Side-chain changes in a minibinder against 3-oxoacyl-[acyl-carrier protein] reductase

This site on an actinomycete 3-oxoacyl-[acyl-carrier protein] reductase poses a mixed chemical problem. It presents strand backbone that needs hydrogen-bond partners, nonpolar helix faces that need cover, and charged groups that are costly to remove from water. All structures and binding changes described here are predictions of a computational model, not experimental observations.

Target sequence: MRTVAKDRGPIEALILSHAHGVESGILDTTAESLDLHLAVNVRASMLLIAEFARQVPSTGGAIVAMTSDHATGNLPYGASKGALDRIVISAARELGPSGVSANVVNPGPIDTGWMDDETRNSVAEYTPLGRLGTPRDIGGVVSFLVSQEGRWVSGQLLQTDGAYSARY

Starting binder, 67 residues: DDDLVFYGRLDGGPAPVLELPASKPPAQTILAVVNDPDDDDGGLVAVIWSRKENKIVERRPVSDFLQ

This is the structural model for those sequences.
Amino acid sequence: MRTVAKDRGPIEALILSHAHGVESGILDTTAESLDLHLAVNVRASMLLIAEFARQVPSTGGAIVAMTSDHATGNLPYGASKGALDRIVISAARELGPSGVSANVVNPGPIDTGWMDDETRNSVAEYTPLGRLGTPRDIGGVVSFLVSQEGRWVSGQLLQTDGAYSARY
Amino acid sequence: DDDLVFYGRLDGGPAPVLELPASKPPAQTILAVVNDPDDDDGGLVAVIWSRKENKIVERRPVSDFLQ
Repeated sequence: MRTVAKDRGPIEALILSHAHGVESGILDTTAESLDLHLAVNVRASMLLIAEFARQVPSTGGAIVAMTSDHATGNLPYGASKGALDRIVISAARELGPSGVSANVVNPGPIDTGWMDDETRNSVAEYTPLGRLGTPRDIGGVVSFLVSQEGRWVSGQLLQTDGAYSARY
Repeated sequence: DDDLVFYGRLDGGPAPVLELPASKPPAQTILAVVNDPDDDDGGLVAVIWSRKENKIVERRPVSDFLQ
């Protein structure tokens, strides 16, 4: 990361949108599957945050990581995202003196084009705002969080999901 | 248009999960870590975006930043 900062100026914002996710539960999660979820979602994220912190400008920066609360039928994914949440919230505390904000964003169900019409309609009907989220809906929040205007939001989990996670 | 689309991985493979509007770049230099949409394995790619140049200026394997 320092080589990029030397050639192009310091990296001011880190966005972690990568993931690994394969459905499994308590009885059918293999060690290999679990290790891959941990390597991609947890280990890579923690080390990238550390590398970002070593080169962030003296004027500060922002970290945003994409998280999820989906654990039913997707246990290693949900568990690894829970670990990611703790890492990012801890980074907000540790890196606050360096002028760095850090937050996690739960996007809820996003229409990526992979969803069949029945599932899309069911999720839209269940979602209080009456539709699925789009990548643009999430991008607006992430753009705000990494901007100067968003730097006071730190150490938070933001549910940007059209109230999908709100209970009946 | 010139919107920045960032990918995550779902069971069906890499899928777009957020999109930054090109008309309102939020920071000077952004490093985003995404799943490569052109890699069948969905391998990790670091995308470096520059506000000054208003474009992606570099794409690198994430392994270049990890020990």

The binder's third strand pairs with the target around Ala13 to His18, while its second strand lies along the target helix beginning near Pro135. Mutations are always in the binder. Each design is made from the baseline, the best sequence so far, and compared with it.

The loop mutation p.Ala27Pro leaves predicted affinity about the same. The alanine only grazes target Glu12, Ala13 and Val146, and the proline has no persistent contact, so little seems to be at stake. The baseline stands.

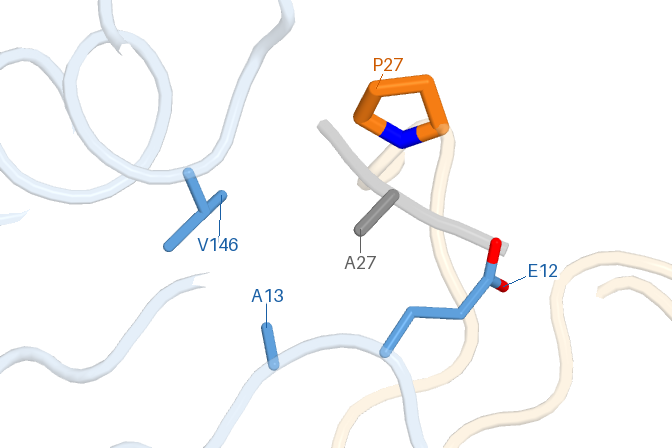
The p.Ala27Pro site with target Glu12, Ala13 and Val146, showing the old side chain in gray, the new in orange and target residues in blue. Only one of the repeated predictions is pictured each time, with dashes for its possible hydrogen bonds; the text counts only contacts that most of the models share.

Combining p.Glu19Arg with p.Pro21Leu scores level with the baseline and is not kept. In the second strand, Arg19 gives up the glutamate's salt bridge to target Arg136 but retains its backbone hydrogen bond to target Pro135. The new loop leucine rests against Arg136. Either the salt bridge is worth little or the leucine compensates.

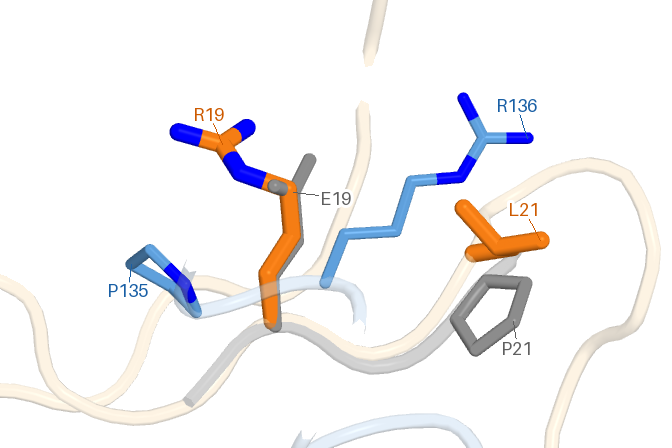
Mutations p.Glu19Arg and p.Pro21Leu with target Pro135 and Arg136.

The third-strand mutation p.Val33Phe is expected to reduce affinity and is dropped. Like valine, phenylalanine pairs with the target backbone and meets target Leu16, His18 and Leu48. However, binder Asn35 loses its packing on His18 and binder Val62 its packing on Leu48, suggesting that the ring crowds its neighbors.

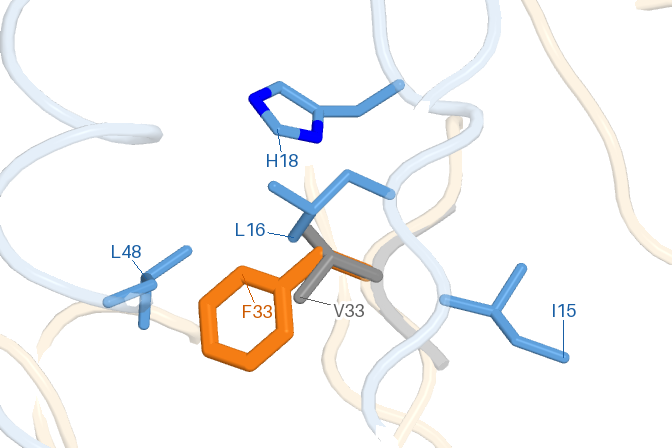
Mutation p.Val33Phe with target Ile15, Leu16, His18 and Leu48.

With p.Asn35Leu and p.Leu66Tyr, predicted affinity is much lower. At the end of the third strand, leucine cannot make the asparagine's hydrogen bond to the backbone of target Ala19, and it hardly reaches target His18. In the binder's helix, Tyr66 still covers target Ala44, Leu47 and Leu48. The lost polar contact is a plausible cause, but the tyrosine's bulk may also matter. Both are discarded.

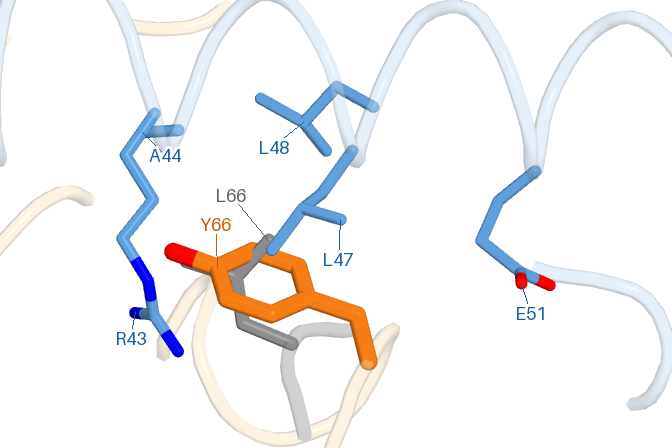
Mutation p.Leu66Tyr with target Ala44, Leu47 and Leu48.

The calculation disfavors p.Leu20Arg, which is not retained. This second-strand leucine lies on target Gly139, Val142 and Ser143. Arginine abandons that patch and sits near the like charge of target Arg136. The binder shifts, and its Asp3 loses a salt bridge to Arg136. Lost nonpolar cover and repulsion probably both contribute.

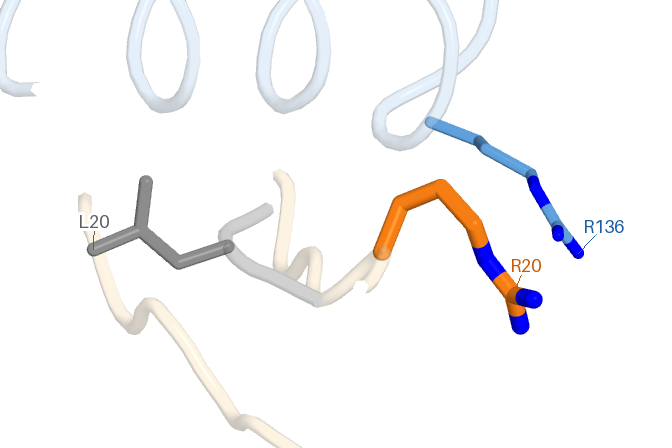
Mutation p.Leu20Arg with target Arg136, the old binder overlaid on the new pose.

A design carrying p.Arg9Pro, p.Glu19Arg and p.Phe65Gln scores below the baseline and is set aside. Neither Pro9 nor Arg19 holds a target contact, and Gln65 gives up the phenylalanine's packing on target Met1 and Val4. Arg19 was tolerated earlier, so suspicion falls on the lost ring or on the proline, which removes a backbone hydrogen-bond donor from the first strand.

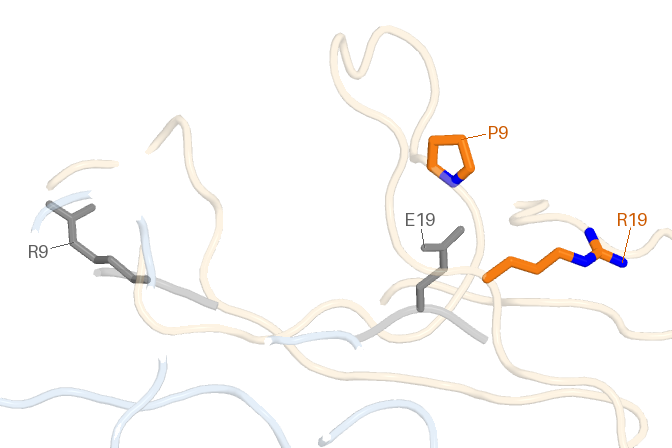
Mutations p.Glu19Arg and p.Arg9Pro, the old binder overlaid on the new pose, with no target residue near enough to draw.

Together, p.Leu18Glu, p.Pro26Ala and p.Glu58Ile are expected to reduce affinity, and none is kept. Binder Leu18 covers target Met66, Ile138 and Gly139, whereas glutamate finds no steady partner, perhaps because its charge resists burial. Ala26 trades target Ser143, Val146 and Ser147 for Gln148, and Ile58 trades a salt bridge with target Arg8 for packing on Val4. The pose also moves, so the cause cannot be isolated.

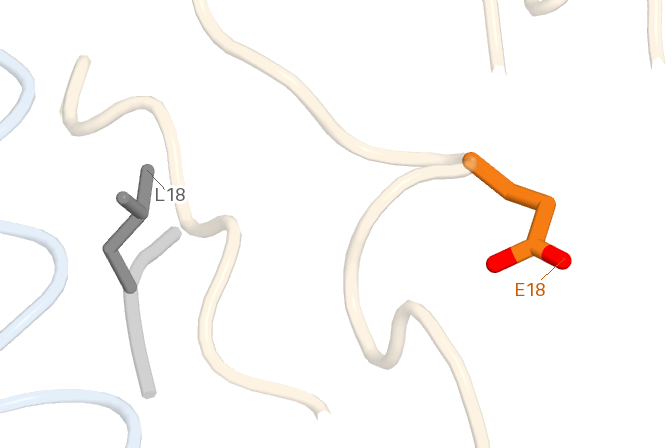
Mutation p.Leu18Glu, the old binder overlaid on the new pose, with no target residue near enough to draw.

The set p.Leu31Ser, p.Ala32Gln and p.Glu58Asp is strongly disfavored by the calculation and is dropped. Ser31 preserves the strand pairing but, of the leucine's packing partners, target Met1, Ile11 and Leu14, keeps only Ile11. The shorter Asp58 loses the salt bridge to target Arg8. Gln32 gains packing on target Ile15 and a hydrogen bond to Ser17, which apparently cannot offset these losses.

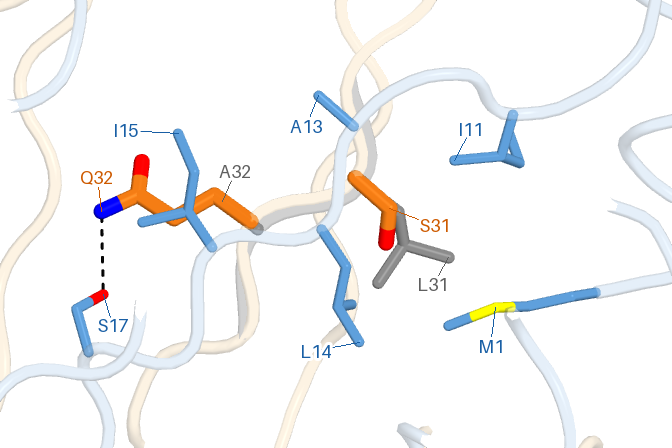
Mutations p.Leu31Ser and p.Ala32Gln with target Met1, Ile11, Leu14, Ile15 and Ser17.

On its own, p.Val33Gln scores far below the baseline and is discarded. Strand pairing survives, but contact with target Leu16 disappears, and binder Phe65 and Leu66 lose packing too. With the phenylalanine result, this suggests that position 33 needs a side chain that is both compact and nonpolar.

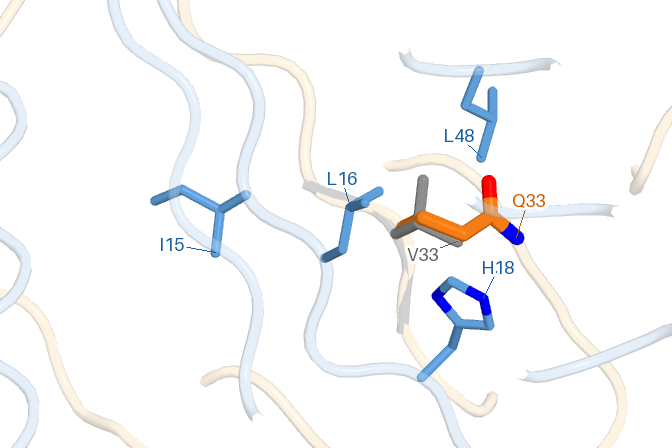
Mutation p.Val33Gln with target Ile15, Leu16, His18 and Leu48.

The mutation p.Glu19Val is expected to enhance affinity and becomes the baseline. Valine keeps the backbone hydrogen bond to target Pro135 and the packing on Pro135 and Arg136, while losing the salt bridge. No new contact explains the gain. A β-branched residue may steady the strand, which glutamate and arginine would do less well.

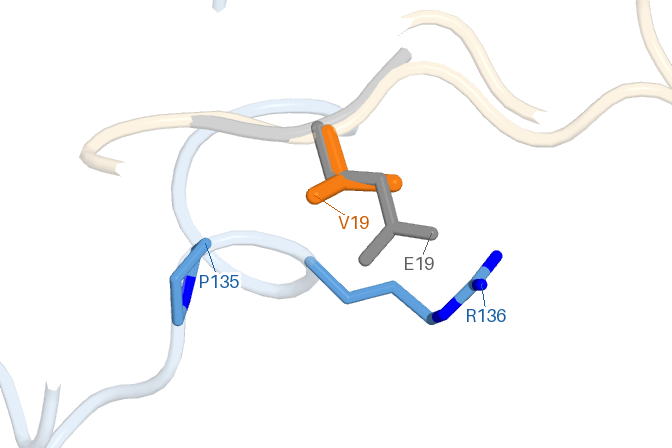
Mutation p.Glu19Val with target Pro135 and Arg136.

Predicted affinity is lower with p.Tyr7Phe and p.Val33Ile, so neither is adopted. Ile33 keeps the valine's packing and strand pairing, but the backbones of binder positions 7 and 33 each lose a hydrogen bond to target Ser17. This design alone cannot apportion the cost.

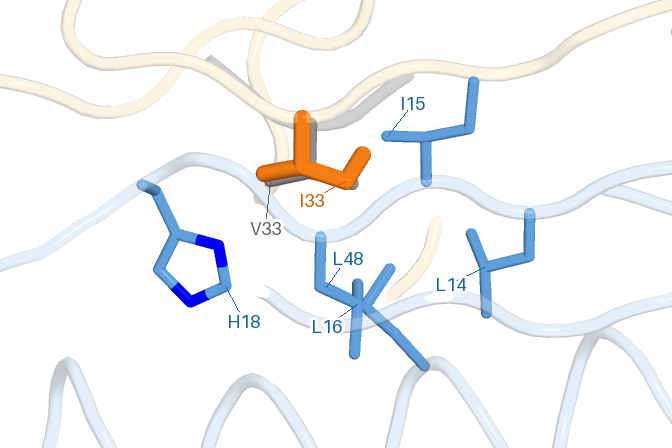
Mutation p.Val33Ile with target Ile15, Leu16, His18 and Leu48.

Pairing p.Phe6Tyr with p.Phe65Leu is expected to reduce affinity greatly, and the baseline stands. Tyr6 still lies on target Ile15, though its hydroxyl may be poorly accommodated. Leu65 contacts target Met1 and Leu48 but leaves Val4, and binder Leu66 loses target Ala44. The helix may need the aromatic ring to seat properly, but neither mutation is tested alone.

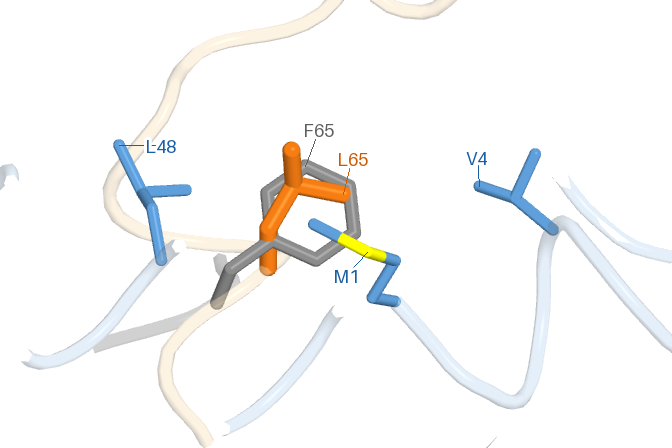
Mutation p.Phe65Leu with target Met1, Val4 and Leu48.

Taken singly, p.Tyr7Phe scores below the baseline and is dropped. The backbone hydrogen bond to target Ser17 goes, and binder Phe6 loses target Ile15. That hydrogen bond also vanished in earlier designs without penalty, so it is an incomplete explanation. This mutation could account for the decline seen alongside p.Val33Ile.

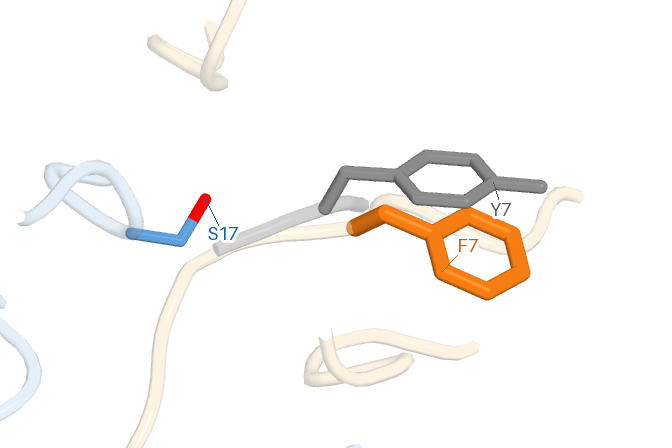
Mutation p.Tyr7Phe with target Ser17.

The calculation favors p.Gln28Arg with p.Leu44Val, and both join the baseline. In the loop, the glutamine packs only on target Glu12. The longer arginine adds Ala13 and hydrogen bonds to Gln148 and the backbone of Val146, despite the nearby charge of target Arg151. In the fourth strand, Val44 keeps target His18 but releases Val40. The arginine's reach is the more visible gain, although credit cannot be assigned.

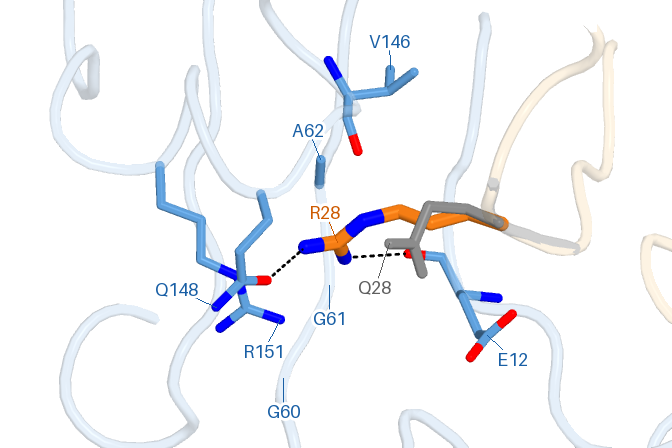
Mutation p.Gln28Arg with target Glu12, Val146, Gln148 and Arg151.

Predicted affinity is higher with p.Ala15Tyr, p.Leu18Ala and p.Leu20Ile, which are all carried forward. Tyr15 reaches target Thr112, where the baseline alanine has no steady contact. Ala18 keeps only target Ile138, and Ile20 preserves packing on target Gly139 and Ser143. Binder Phe6 and Val17 gain target Val142 and Pro107, respectively. Redistributing bulk may let the second strand fit better as a whole.

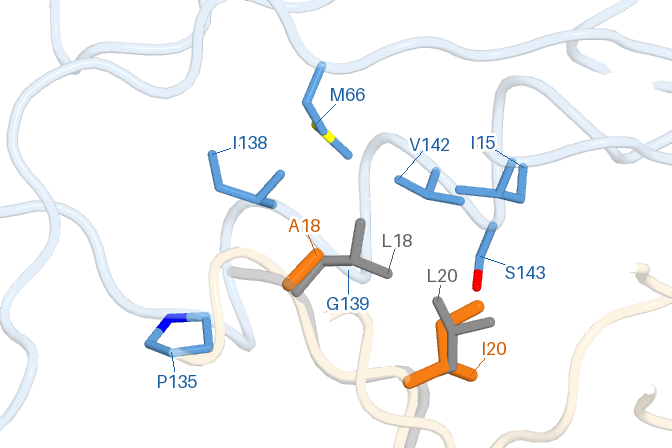
Mutations p.Leu18Ala and p.Leu20Ile with target Met66, Ile138, Gly139 and Ser143.

The calculation is essentially indifferent to p.Thr29Gln with p.Ile30Thr, and they are not kept. Gln29 adds hydrogen bonds to the backbone of target Arg8, Gly9 and Pro10. Thr30 moves from target Ile15 to Ala13, and binder Arg51 loses a salt bridge to target Glu12. Gains and losses may cancel.

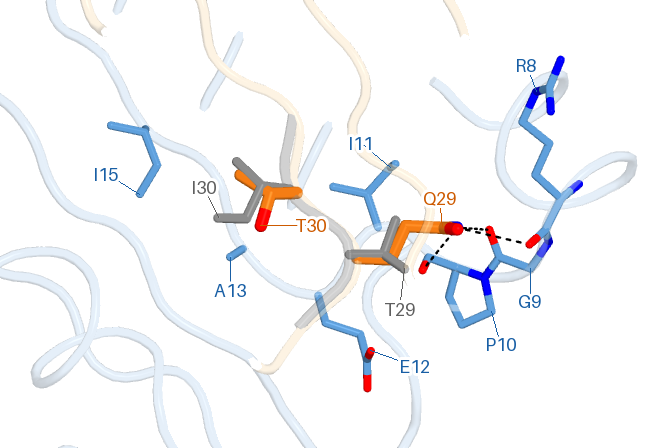
Mutations p.Thr29Gln and p.Ile30Thr with target Arg8, Gly9, Pro10, Ala13 and Ile15.

No appreciable change in affinity is expected from p.Leu10Ile, and the baseline stands. The loop leucine only brushes target Gly21 and the isoleucine has no lasting contact, consistent with a peripheral position.

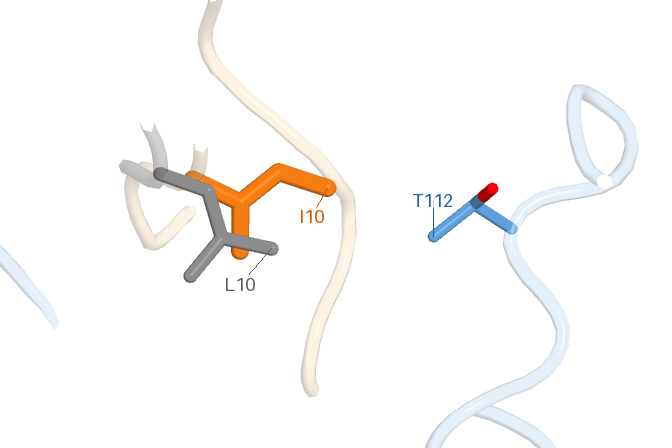
Mutation p.Leu10Ile with target Thr112.

A design with p.Pro16Ile, p.Val17Tyr and p.Glu53Asp scores about even with the baseline and is not adopted. Ile16 still meets target Pro135. Tyr17 keeps target Pro107, adds Ser17 and Met66, and hydrogen bonds to Tyr77. Asp53 retains the salt bridge to target Arg8, but binder Glu58 loses its own. The added contacts bring no net predicted benefit.

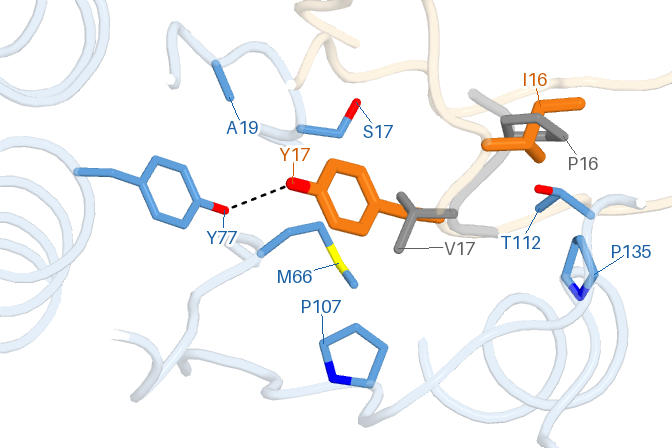
Mutations p.Val17Tyr and p.Pro16Ile with target Ser17, Met66, Tyr77, Pro107 and Pro135.

The best design therefore carries p.Ala15Tyr, p.Leu18Ala, p.Glu19Val, p.Leu20Ile, p.Gln28Arg and p.Leu44Val. It scores far above the starting binder, with a confidently predicted interface.

Final sequence: DDDLVFYGRLDGGPYPVAVIPASKPPARTILAVVNDPDDDDGGVVAVIWSRKENKIVERRPVSDFLQ

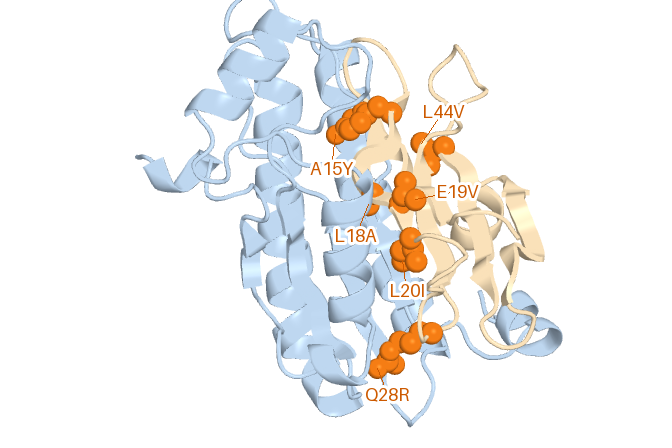
The final complex, with the target in pale blue, the binder in pale orange and side chains that differ from the start as orange spheres.

The predictions favor a binder whose third strand pairs with the target backbone and fills the adjoining nonpolar surface. Compact Val33, against target Leu16, His18 and Leu48, is the best-supported requirement, and Tyr7 is preferred to phenylalanine. Combined mutations also argue, less directly, for keeping binder Phe6, Leu31, Phe65 and Leu66 for packing, Asn35 for its hydrogen bond, and Glu58 opposite target Arg8.

Along the target helix from Pro135 to Ser143, the calculation favors small or branched nonpolar residues at binder positions 18 to 20, even at the price of a salt bridge. The favored combinations also place tyrosine at binder position 15, against target Thr112, and arginine at 28, between target Glu12 and Val146. Changes to avoid are a bulky or polar residue at 33, a positive charge at 20 and, probably, a negative charge at 18.